Side-chain swaps in an antibody Fv against the cation-independent mannose-6-phosphate receptor

The target was a domain of the bovine cation-independent mannose-6-phosphate receptor: LLCGVSDGKQRFDLSALARHSELEQNWEAVDGSQREAEKKHFFINICHRVLQTGQARGCPEDAAVCAVDKNGSKNLGRFISSPTREKGNIQLSYSDGDECGGGQKIITNITLMCKPGDLESAPVLTTSRADGCFYEFEWRTAAACVL

The starting antibody heavy chain (HC) and light chain (LC), each numbered sequentially, were: VH: QVQLVQSGAEVKKPGASVKVSCKAFGYTFTDYYLHWVRQAPGQGLEWVGWINPNSGGTNYAQKFKGRVTMTRDTSISTAYMELSRLRSDDTAVYYCARDEGYSYGFFDYWGQGTMVTVSS VL: DIQMTQSPSSVSASVGDRVTIACRASQSISSYLNWYQQRPGKAPQLLIYAASSLQSGVPSRFSGSGSGTDFTLTINSLQPEDFATYYCQQSYRWPYTFGGGTKLEIK

Computed backbone of the complex, before any changes:
């Protein structure tokens, strides 16, 4: 698996966003549409499983995105596909998450968009499908800019 | 009010098994993890593991894997910890504890403790 | 596993004194550090969670501070009911681990 993509002329490398050490922190997003007691927290890693520390300590060990709430944690997808180039952006598709009904497994897509000079941004939840089987995040970051 | 009530003291011989119960009152049993923590006489606290009462999923400290089994019965809001192949150094008070702050992992309510004595 | 070291192992103090108890983690645990009080013959009770957040119903004379590896529990104006053993506990990762305890004796 690669943590980057090339479209023939341009090269992209997301490895700066990967968190490998338990002394680092996962990337985090919160579903702000919920009241505090019902909030779902999302722990996200790039090209790597989430670190099982802090609020993510109970996450499944192979999850690349993990949702945590008062009822426990869920695997929202694994890093089993390399990033792709999608209409000027970079997409990571994490698949083979927990079962979510009807024989389906959860999939999470992360769309990374170049924002020069911004390495302090965070992913933002943009889609949470009602059947619980699909999640989408957008992330504006300098790490998504061409090399 | 939240309360965790444990089964009574047990005296066992080495090699036997013990099953301690923890009945929950005053909250939705399946919404919170239950942990087991033990304390040998005159000693500190030692984490044994947890059970998620909603899913039945468990996590055990390495020291206890293969000898401990945690289960629950959601119809009576009761969790169980069974420890097998008991040794004299398993003599301890065994507590169940509720994990209220799953984000911070603290124990806001504890059972009264169950003394398990292992002696020949 | 993350090792938690408490000091001192025991302390004697008088009513009204200020007492400070230290807890050190073998690696950074951010603010995932909790403090418990255990009176003789009783189950532990939560005092402080997330390093510095006071649990509901706990007197304000208790406070916690620190992050990373070094943490402190402070008891201001010690009262007779504070005679107990105090434990820190990390919740940064499994397995949860506790400090060895600090026994507070009141003269």
């Amino acid at each position: 698996l690669l943590c980057g993509v090339s479209d023939g002329k341009q090269r992209f490398d997301l490895s700066a966003l990967a968190r490998h050490s338990e002394l680092e922190q996962n990337w985090e997003a919160v579903d702000g549409s919920q009241r505090e007691a019902e909030k779902k927290h999302f722990f996200i890693n790039i090209c790597h499983r989430v670190l099982q520390t802090g609020q993510a300590r109970g996450c499944p060990e192979d999850a690349a995105v993990c949702a945590v709430d008062k009822n426990g944690s869920k695997n929202l997808g694994r890093f089993i596909s390399s990033p792709t180039r999608e209409k000027g952006n970079i997409q990571l598709s994490y698949s083979d998450g927990d079962e979510c009904g009807g024989g389906q497994k959860i999939i999470t897509n992360i769309t990374l968009m170049c924002k020069p000079g911004d390495l302090e941004s965070a992913p933002v939840l943009t889609t949470s499908r009602a059947d619980g089987c699909f999640y989408e995040f957008e992330w504006r970051t300098a790490a998504a800019c061409v090399l | 009010q939240v309360q965790l009530v444990q089964s009574g003291a047990e005296v066992k011989k080495p090699g036997a098994s013990v099953k301690v119960s923890c009945k929950a009152f005053g909250y939705t049993f399946t919404d919170y993890y239950l942990h087991w923590v033990r304390q040998a006489p005159g000693q500190g606290l030692e984490w044994v593991g947890w059970i998620n009462p909603n899913s039945g999923g468990t996590n055990y400290a390495q020291k206890f894997k293969g000898r401990v089994t945690m289960t629950r019965d959601t119809s009576i809001s009761t969790a169980y910890m069974e420890l097998s192949r008991l040794r004299s150094d398993d003599t301890a008070v065994y507590y169940c504890a509720r994990d209220e702050g799953y984000s911070y992992g603290f124990f806001d309510y504890w059972g009264q403790g169950t003394m398990v004595t292992v002696s020949s | 596993d993350i090792q938690m070291t408490q000091s001192p192992s025991s302390v004697s103090a008088s009513v009204g004194d200020r007492v400070t108890i230290a807890c050190r983690a073998s690696q950074s645990i951010s603010s995932y550090l909790n403090w418990y009080q255990q009176r003789p013959g009783k189950a532990p009770q939560l005092l402080i969670y997330a390093a510095s957040s006071l649990q509901s119903g706990v007197p304000s004379r208790f406070s916690g501070s620190g992050s990373g590896t070094d943490f402190t529990l402070t008891i201001n104006s010690l009262q007779p009911e504070d005679f107990a053993t105090y434990y820190c506990q990390q919740s940064y990762r499994w397995p949860y681990t506790f400090g060895g305890g600090t026994k507070l004796e009141i003269k």

All structures and binding outcomes here were computed, with no laboratory measurement behind them.

The first mutant put tryptophan in place of LC Tyr32 and isoleucine in place of LC Trp94, and predicted binding stayed just as poor. Neither it nor the starting design had a reliable placement on the target, so there were no contacts to compare. The starting design remained the parent, the best design so far and the basis for the next swaps.

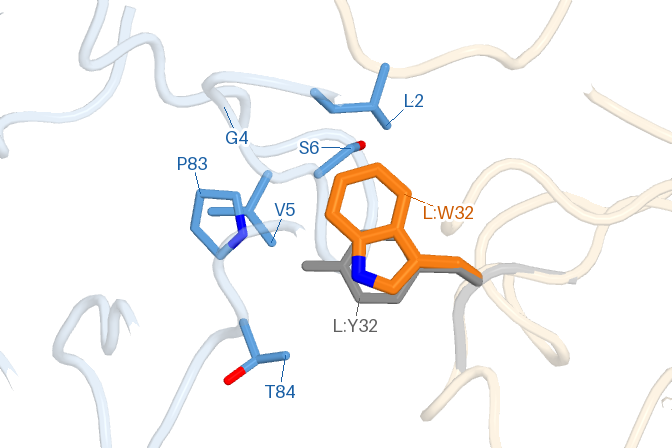
Tryptophan (orange) in place of LC Tyr32 (gray, from the superimposed parent) is shown with target residues in blue, including Val5, Ser6 and Pro83. The close-ups each come from a single predicted structure, whose polar contacts are dashed; the text counts only contacts that most of the models share.

With lysine in place of HC Asn59 and isoleucine in place of LC Trp94, the second mutant came out far ahead in the prediction. The antibody now settled into a defined position, with LC Ile94 grazing target Arg57 and HC Lys59 making no lasting contact. A smaller side chain at LC 94 may have left room for the arginine, but such sparse contacts could not explain the gain or assign it to either swap. Both were carried forward.

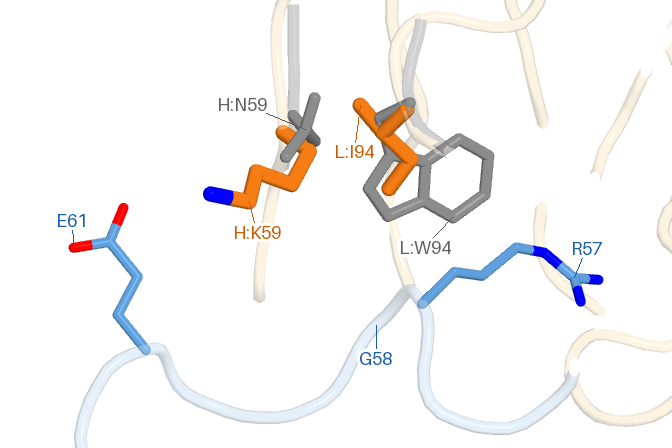
Isoleucine in place of LC Trp94 and lysine in place of HC Asn59 appear with target Arg57, Gly58 and Glu61.

The third mutant had tyrosine in place of HC Gly57, asparagine in place of HC Lys59 and aspartate in place of LC Ser91. It was far less likely to bind, by the model, and was dropped. In the parent, neither HC position held the target steadily, while the backbone of LC Ser91 hydrogen-bonded to target Arg57. An aspartate near an arginine can look attractive, but a backbone bond does not mean that the side chain points toward the partner. The mutant's placement was too uncertain to reveal a cause.

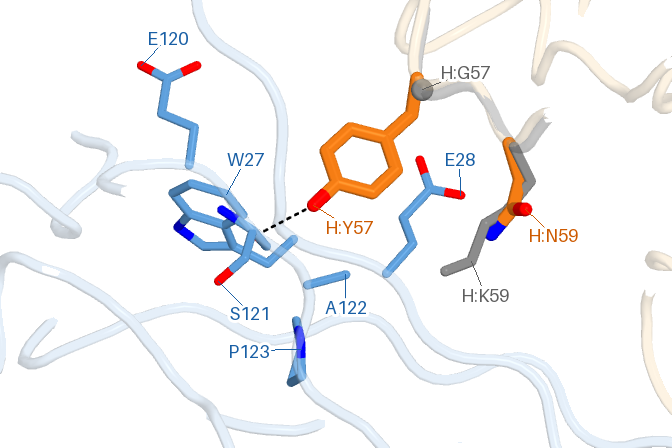
Tyrosine at HC 57 and asparagine at HC 59 are overlaid with the parent beside target Trp27, Glu28 and Glu120.

Asparagine in place of HC Lys59, paired with arginine in place of LC Gln27, made predicted binding much weaker, and the parent stayed. LC Gln27 had hydrogen-bonded to target Glu22. Arginine could in principle have formed a salt bridge there, but no dependable complex emerged, and this pair alone could not separate the effects of the swaps.

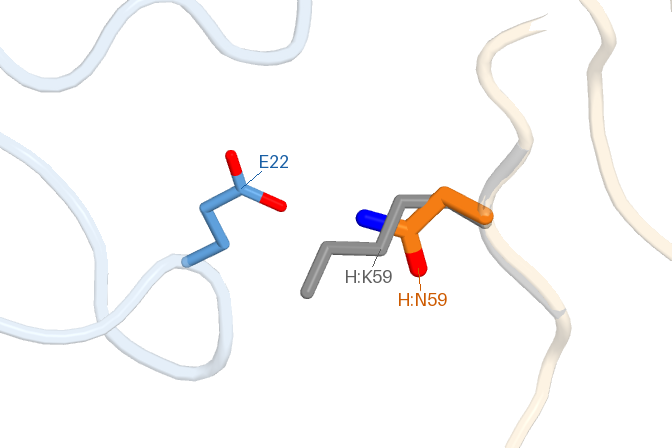
Asparagine in place of HC Lys59 is drawn with target Glu22, with the parent superimposed.

The fifth mutant, with proline in place of HC Glu100 and arginine in place of LC Ser30, fell far behind in the prediction and was set aside. Neither original residue had a steady target partner, so lost contacts did not explain why the antibody no longer settled. Proline restricts the backbone and may have distorted the third HC binding loop.

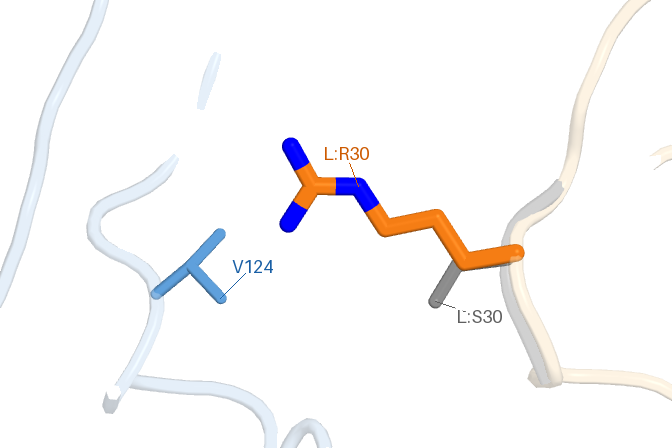
Arginine in place of LC Ser30 is overlaid with the parent near target Val124.

Next came arginine in place of HC Gly57 and aspartate in place of LC Ser91. Predicted binding was far weaker, with no trustworthy placement, and neither swap was kept. Both mutants carrying this aspartate had also lost HC Gly57, so a poorly accommodated charge and the loss of a flexible glycine remained equally possible explanations.

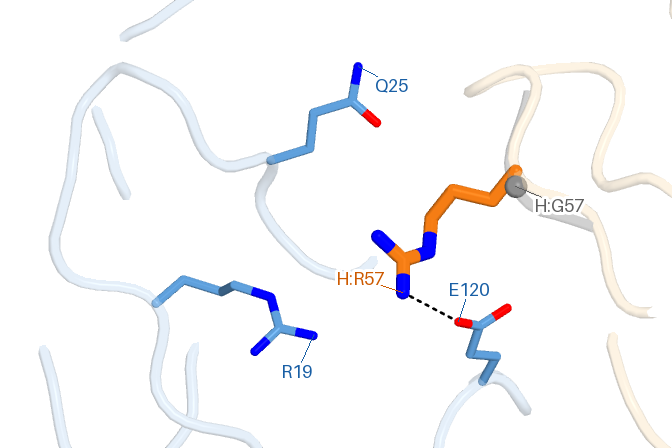
Arginine in place of HC Gly57 appears with target Arg19, Gln25 and Glu120, with the parent superimposed.

The seventh mutant put glutamate in place of HC Asp99, aspartate in place of HC Glu100 and tryptophan in place of HC Gly101. By the model it was far more likely to bind, and it became the parent. None of the old residues had engaged the target steadily. Now HC Glu99, one carbon longer than aspartate, formed a salt bridge with target Arg57, and the broad ring of HC Trp101 lay against target His41, Val68, Asp69 and Lys70. HC Asp100 found no regular partner.

Nearby, HC Asn52 shifted its hydrogen bond from the backbone of target Asn71 to that of Lys70, where HC Asn54 joined it. HC Tyr33 lost contact with target Gly72, as did HC Tyr102 with target Asp69. The new charge pair and ring packing plausibly drove the gain, though no swap was tested alone.

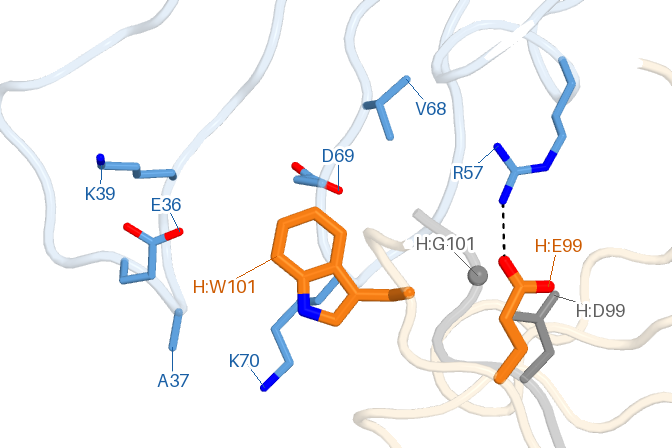
Tryptophan at HC 101 and glutamate at HC 99 are shown with target residues including Arg57, Val68, Asp69 and Lys70.

Arginine in place of LC Ser30 and tryptophan in place of LC Tyr92 left predicted binding about the same, so the parent stood. LC Arg30 reached target Gln25. LC Trp92 preserved the tyrosine's packing against target Thr53 and Gly54 and its backbone bond to Gly54, but not its hydrogen bond to the Glu22 backbone. Bonds from LC Gln27 to target Glu22 and from LC Tyr32 to the target Gln55 backbone also disappeared, while HC Lys59 gained one to the target Cys59 backbone. Gains and losses may have cancelled.

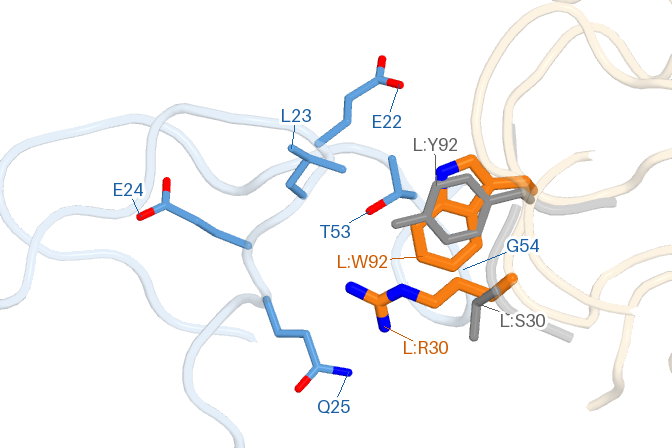
Tryptophan at LC 92 and arginine at LC 30 appear with target Glu22, Gln25, Thr53 and Gly54.

The ninth mutant carried only arginine in place of LC Ser30 and came out roughly level in the prediction. Where serine had no steady contact, arginine rested against target Gln25 and hydrogen-bonded to it. Such a bond may barely repay the cost of displacing water and ordering a long side chain. The parent was unchanged.

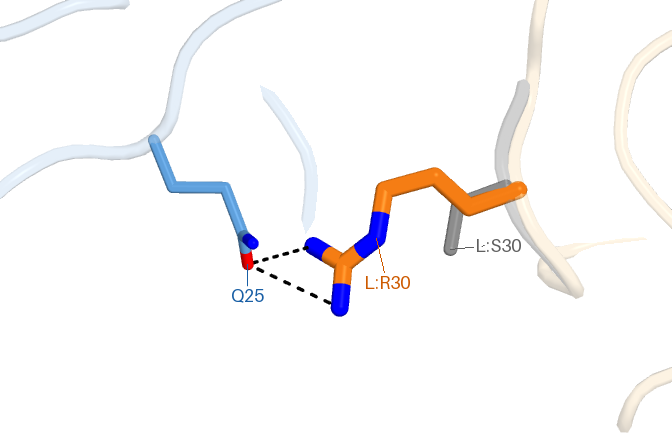
Arginine in place of LC Ser30 is drawn beside target Gln25.

With lysine in place of HC Ser55, tryptophan in place of LC Tyr92 and lysine in place of LC Arg93, the tenth mutant was about as likely to bind as the parent, by the model. HC Lys55 leaned on target Asn71 instead of bonding to its backbone. LC Trp92 again kept the contacts with target Thr53 and Gly54 and gave up the bond to Glu22. LC Lys93 preserved the arginine's packing and its salt bridge to target Glu22, and HC Tyr102 gained a hydrogen bond to target Glu28. These largely similar contacts seemed to offer no net advantage, and the swaps were not retained.

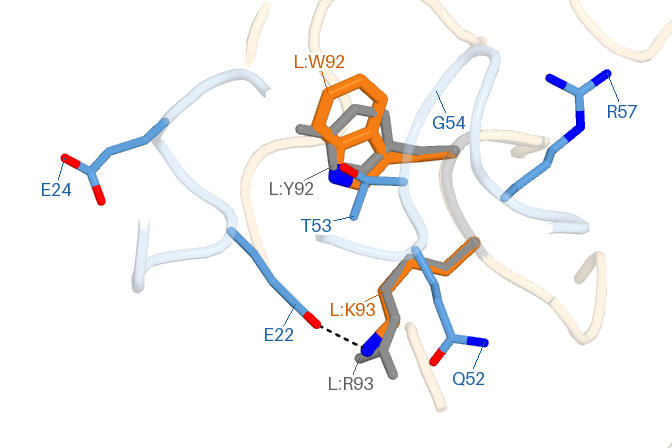
Tryptophan at LC 92 and lysine at LC 93 are shown with target Glu22, Thr53 and Gly54.

Asparagine in place of HC Lys59, on its own, made little difference to predicted binding. Lysine had touched target Gly58 and asparagine had no stable partner, so that contact appeared dispensable in this parent. This cast suspicion on LC Arg27 in the fourth mutant and hinted that LC Ile94 had mattered in the second, although both came from earlier parents. Lysine stayed.

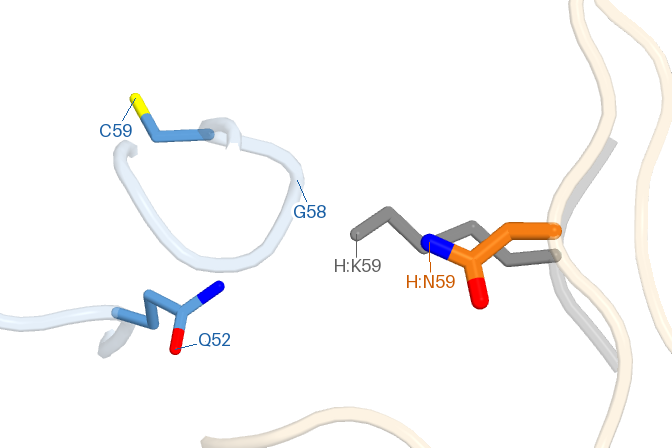
Asparagine in place of HC Lys59 appears with target Gln52, Gly58 and Cys59.

The twelfth mutant put glutamine in place of HC Tyr102 and finished far behind in the prediction. The tyrosine had hydrogen-bonded to target His41 and packed against both His41 and Gln55, whereas the mutant could not be placed reliably. Glutamine can also form hydrogen bonds, so the site probably depended on the ring's flat surface or its reach. The parent kept its tyrosine.

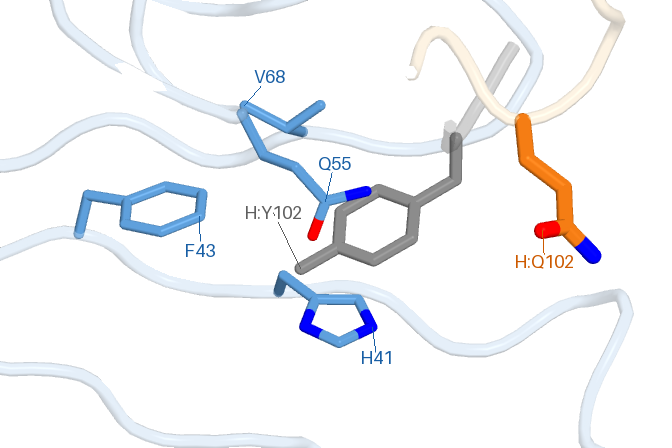
Glutamine in place of HC Tyr102 is drawn with target His41, Phe43, Gln55 and Val68.

Tyrosine in place of LC Ser28, together with arginine in place of LC Ser30, gave stronger predicted binding, and both were carried forward. LC Ser28 had only brushed target Leu23. The tyrosine lay against Glu22 and Leu23, and its backbone hydrogen-bonded to Glu22, while LC Arg30 again engaged target Gln25. The gain came even though target Glu22 lost its hydrogen bond to LC Gln27 and its salt bridge and packing with LC Arg93. Since the arginine alone had changed little, the tyrosine likely made the difference, perhaps by covering the leucine's nonpolar surface, though it was never tried without the arginine.

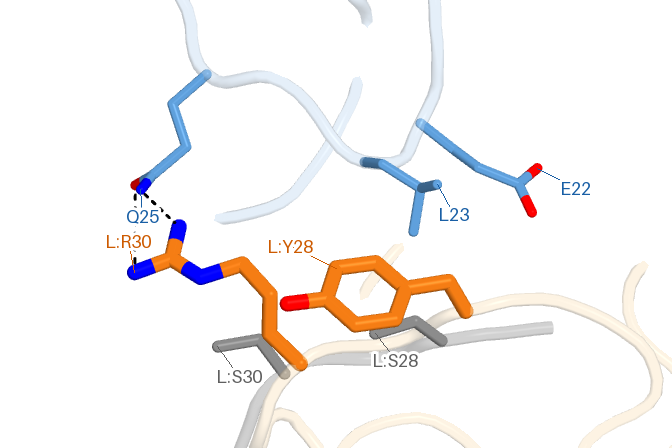
Tyrosine at LC 28 and arginine at LC 30 are shown with target Glu22, Leu23 and Gln25.

The fourteenth mutant had asparagine in place of HC Trp101, glycine in place of HC Tyr102 and leucine in place of LC Arg30. The model found it far less likely to bind, and it was discarded. The swaps removed both rings that had met target His41, along with the side chain bonded to target Gln25, and no credible complex remained. Losing HC Tyr102 might have been enough, given the glutamine result, so the tryptophan's own contribution stayed unresolved.

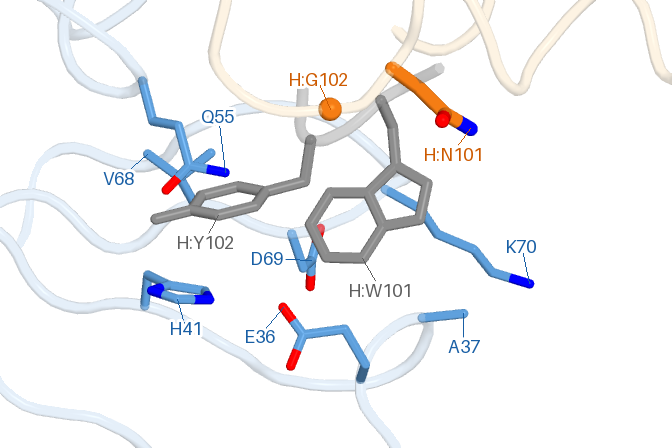
Asparagine at HC 101 and glycine at HC 102 appear with target His41, Gln55, Val68 and Lys70.

The best design overall was the thirteenth mutant, far ahead of the start in the prediction and with a confidently modelled interface. It carried HC Lys59, Glu99, Asp100 and Trp101, and LC Tyr28, Arg30 and Ile94: VH: QVQLVQSGAEVKKPGASVKVSCKAFGYTFTDYYLHWVRQAPGQGLEWVGWINPNSGGTKYAQKFKGRVTMTRDTSISTAYMELSRLRSDDTAVYYCAREDWYSYGFFDYWGQGTMVTVSS VL: DIQMTQSPSSVSASVGDRVTIACRASQYIRSYLNWYQQRPGKAPQLLIYAASSLQSGVPSRFSGSGSGTDFTLTINSLQPEDFATYYCQQSYRIPYTFGGGTKLEIK

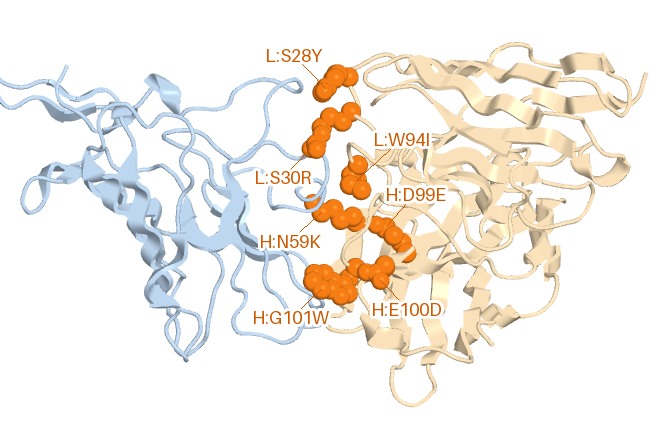
The whole final complex shows the target in pale blue, the antibody in pale orange and side chains changed from the start as orange spheres.

For this target, the predictions favored a binder that surrounded target Arg57, with glutamate at HC 99, tyrosine at LC 96, isoleucine at LC 94 and backbone hydrogen bonds from HC Ser103 and LC Ser91. They favored aromatic rings at HC 101 and 102 against the patch around target His41, with the clearest evidence for HC Tyr102. Further rings suited LC 28, over target Glu22 and Leu23, and LC 32 and 92, along target Thr53 to Gln55. HC Asp31 paired with target Lys70, while small polar side chains at HC 52, 54 and 55 held the backbone of target Lys70 and Asn71.

The model tolerated some variation at HC 55 and 59 and at LC 30, 92 and 93. The change it most clearly disfavored was removing the ring at HC 102. Proline at HC 100, arginine at LC 27, and bulky residues at HC 57 combined with aspartate at LC 91 also looked worth avoiding, though each was seen only alongside other swaps.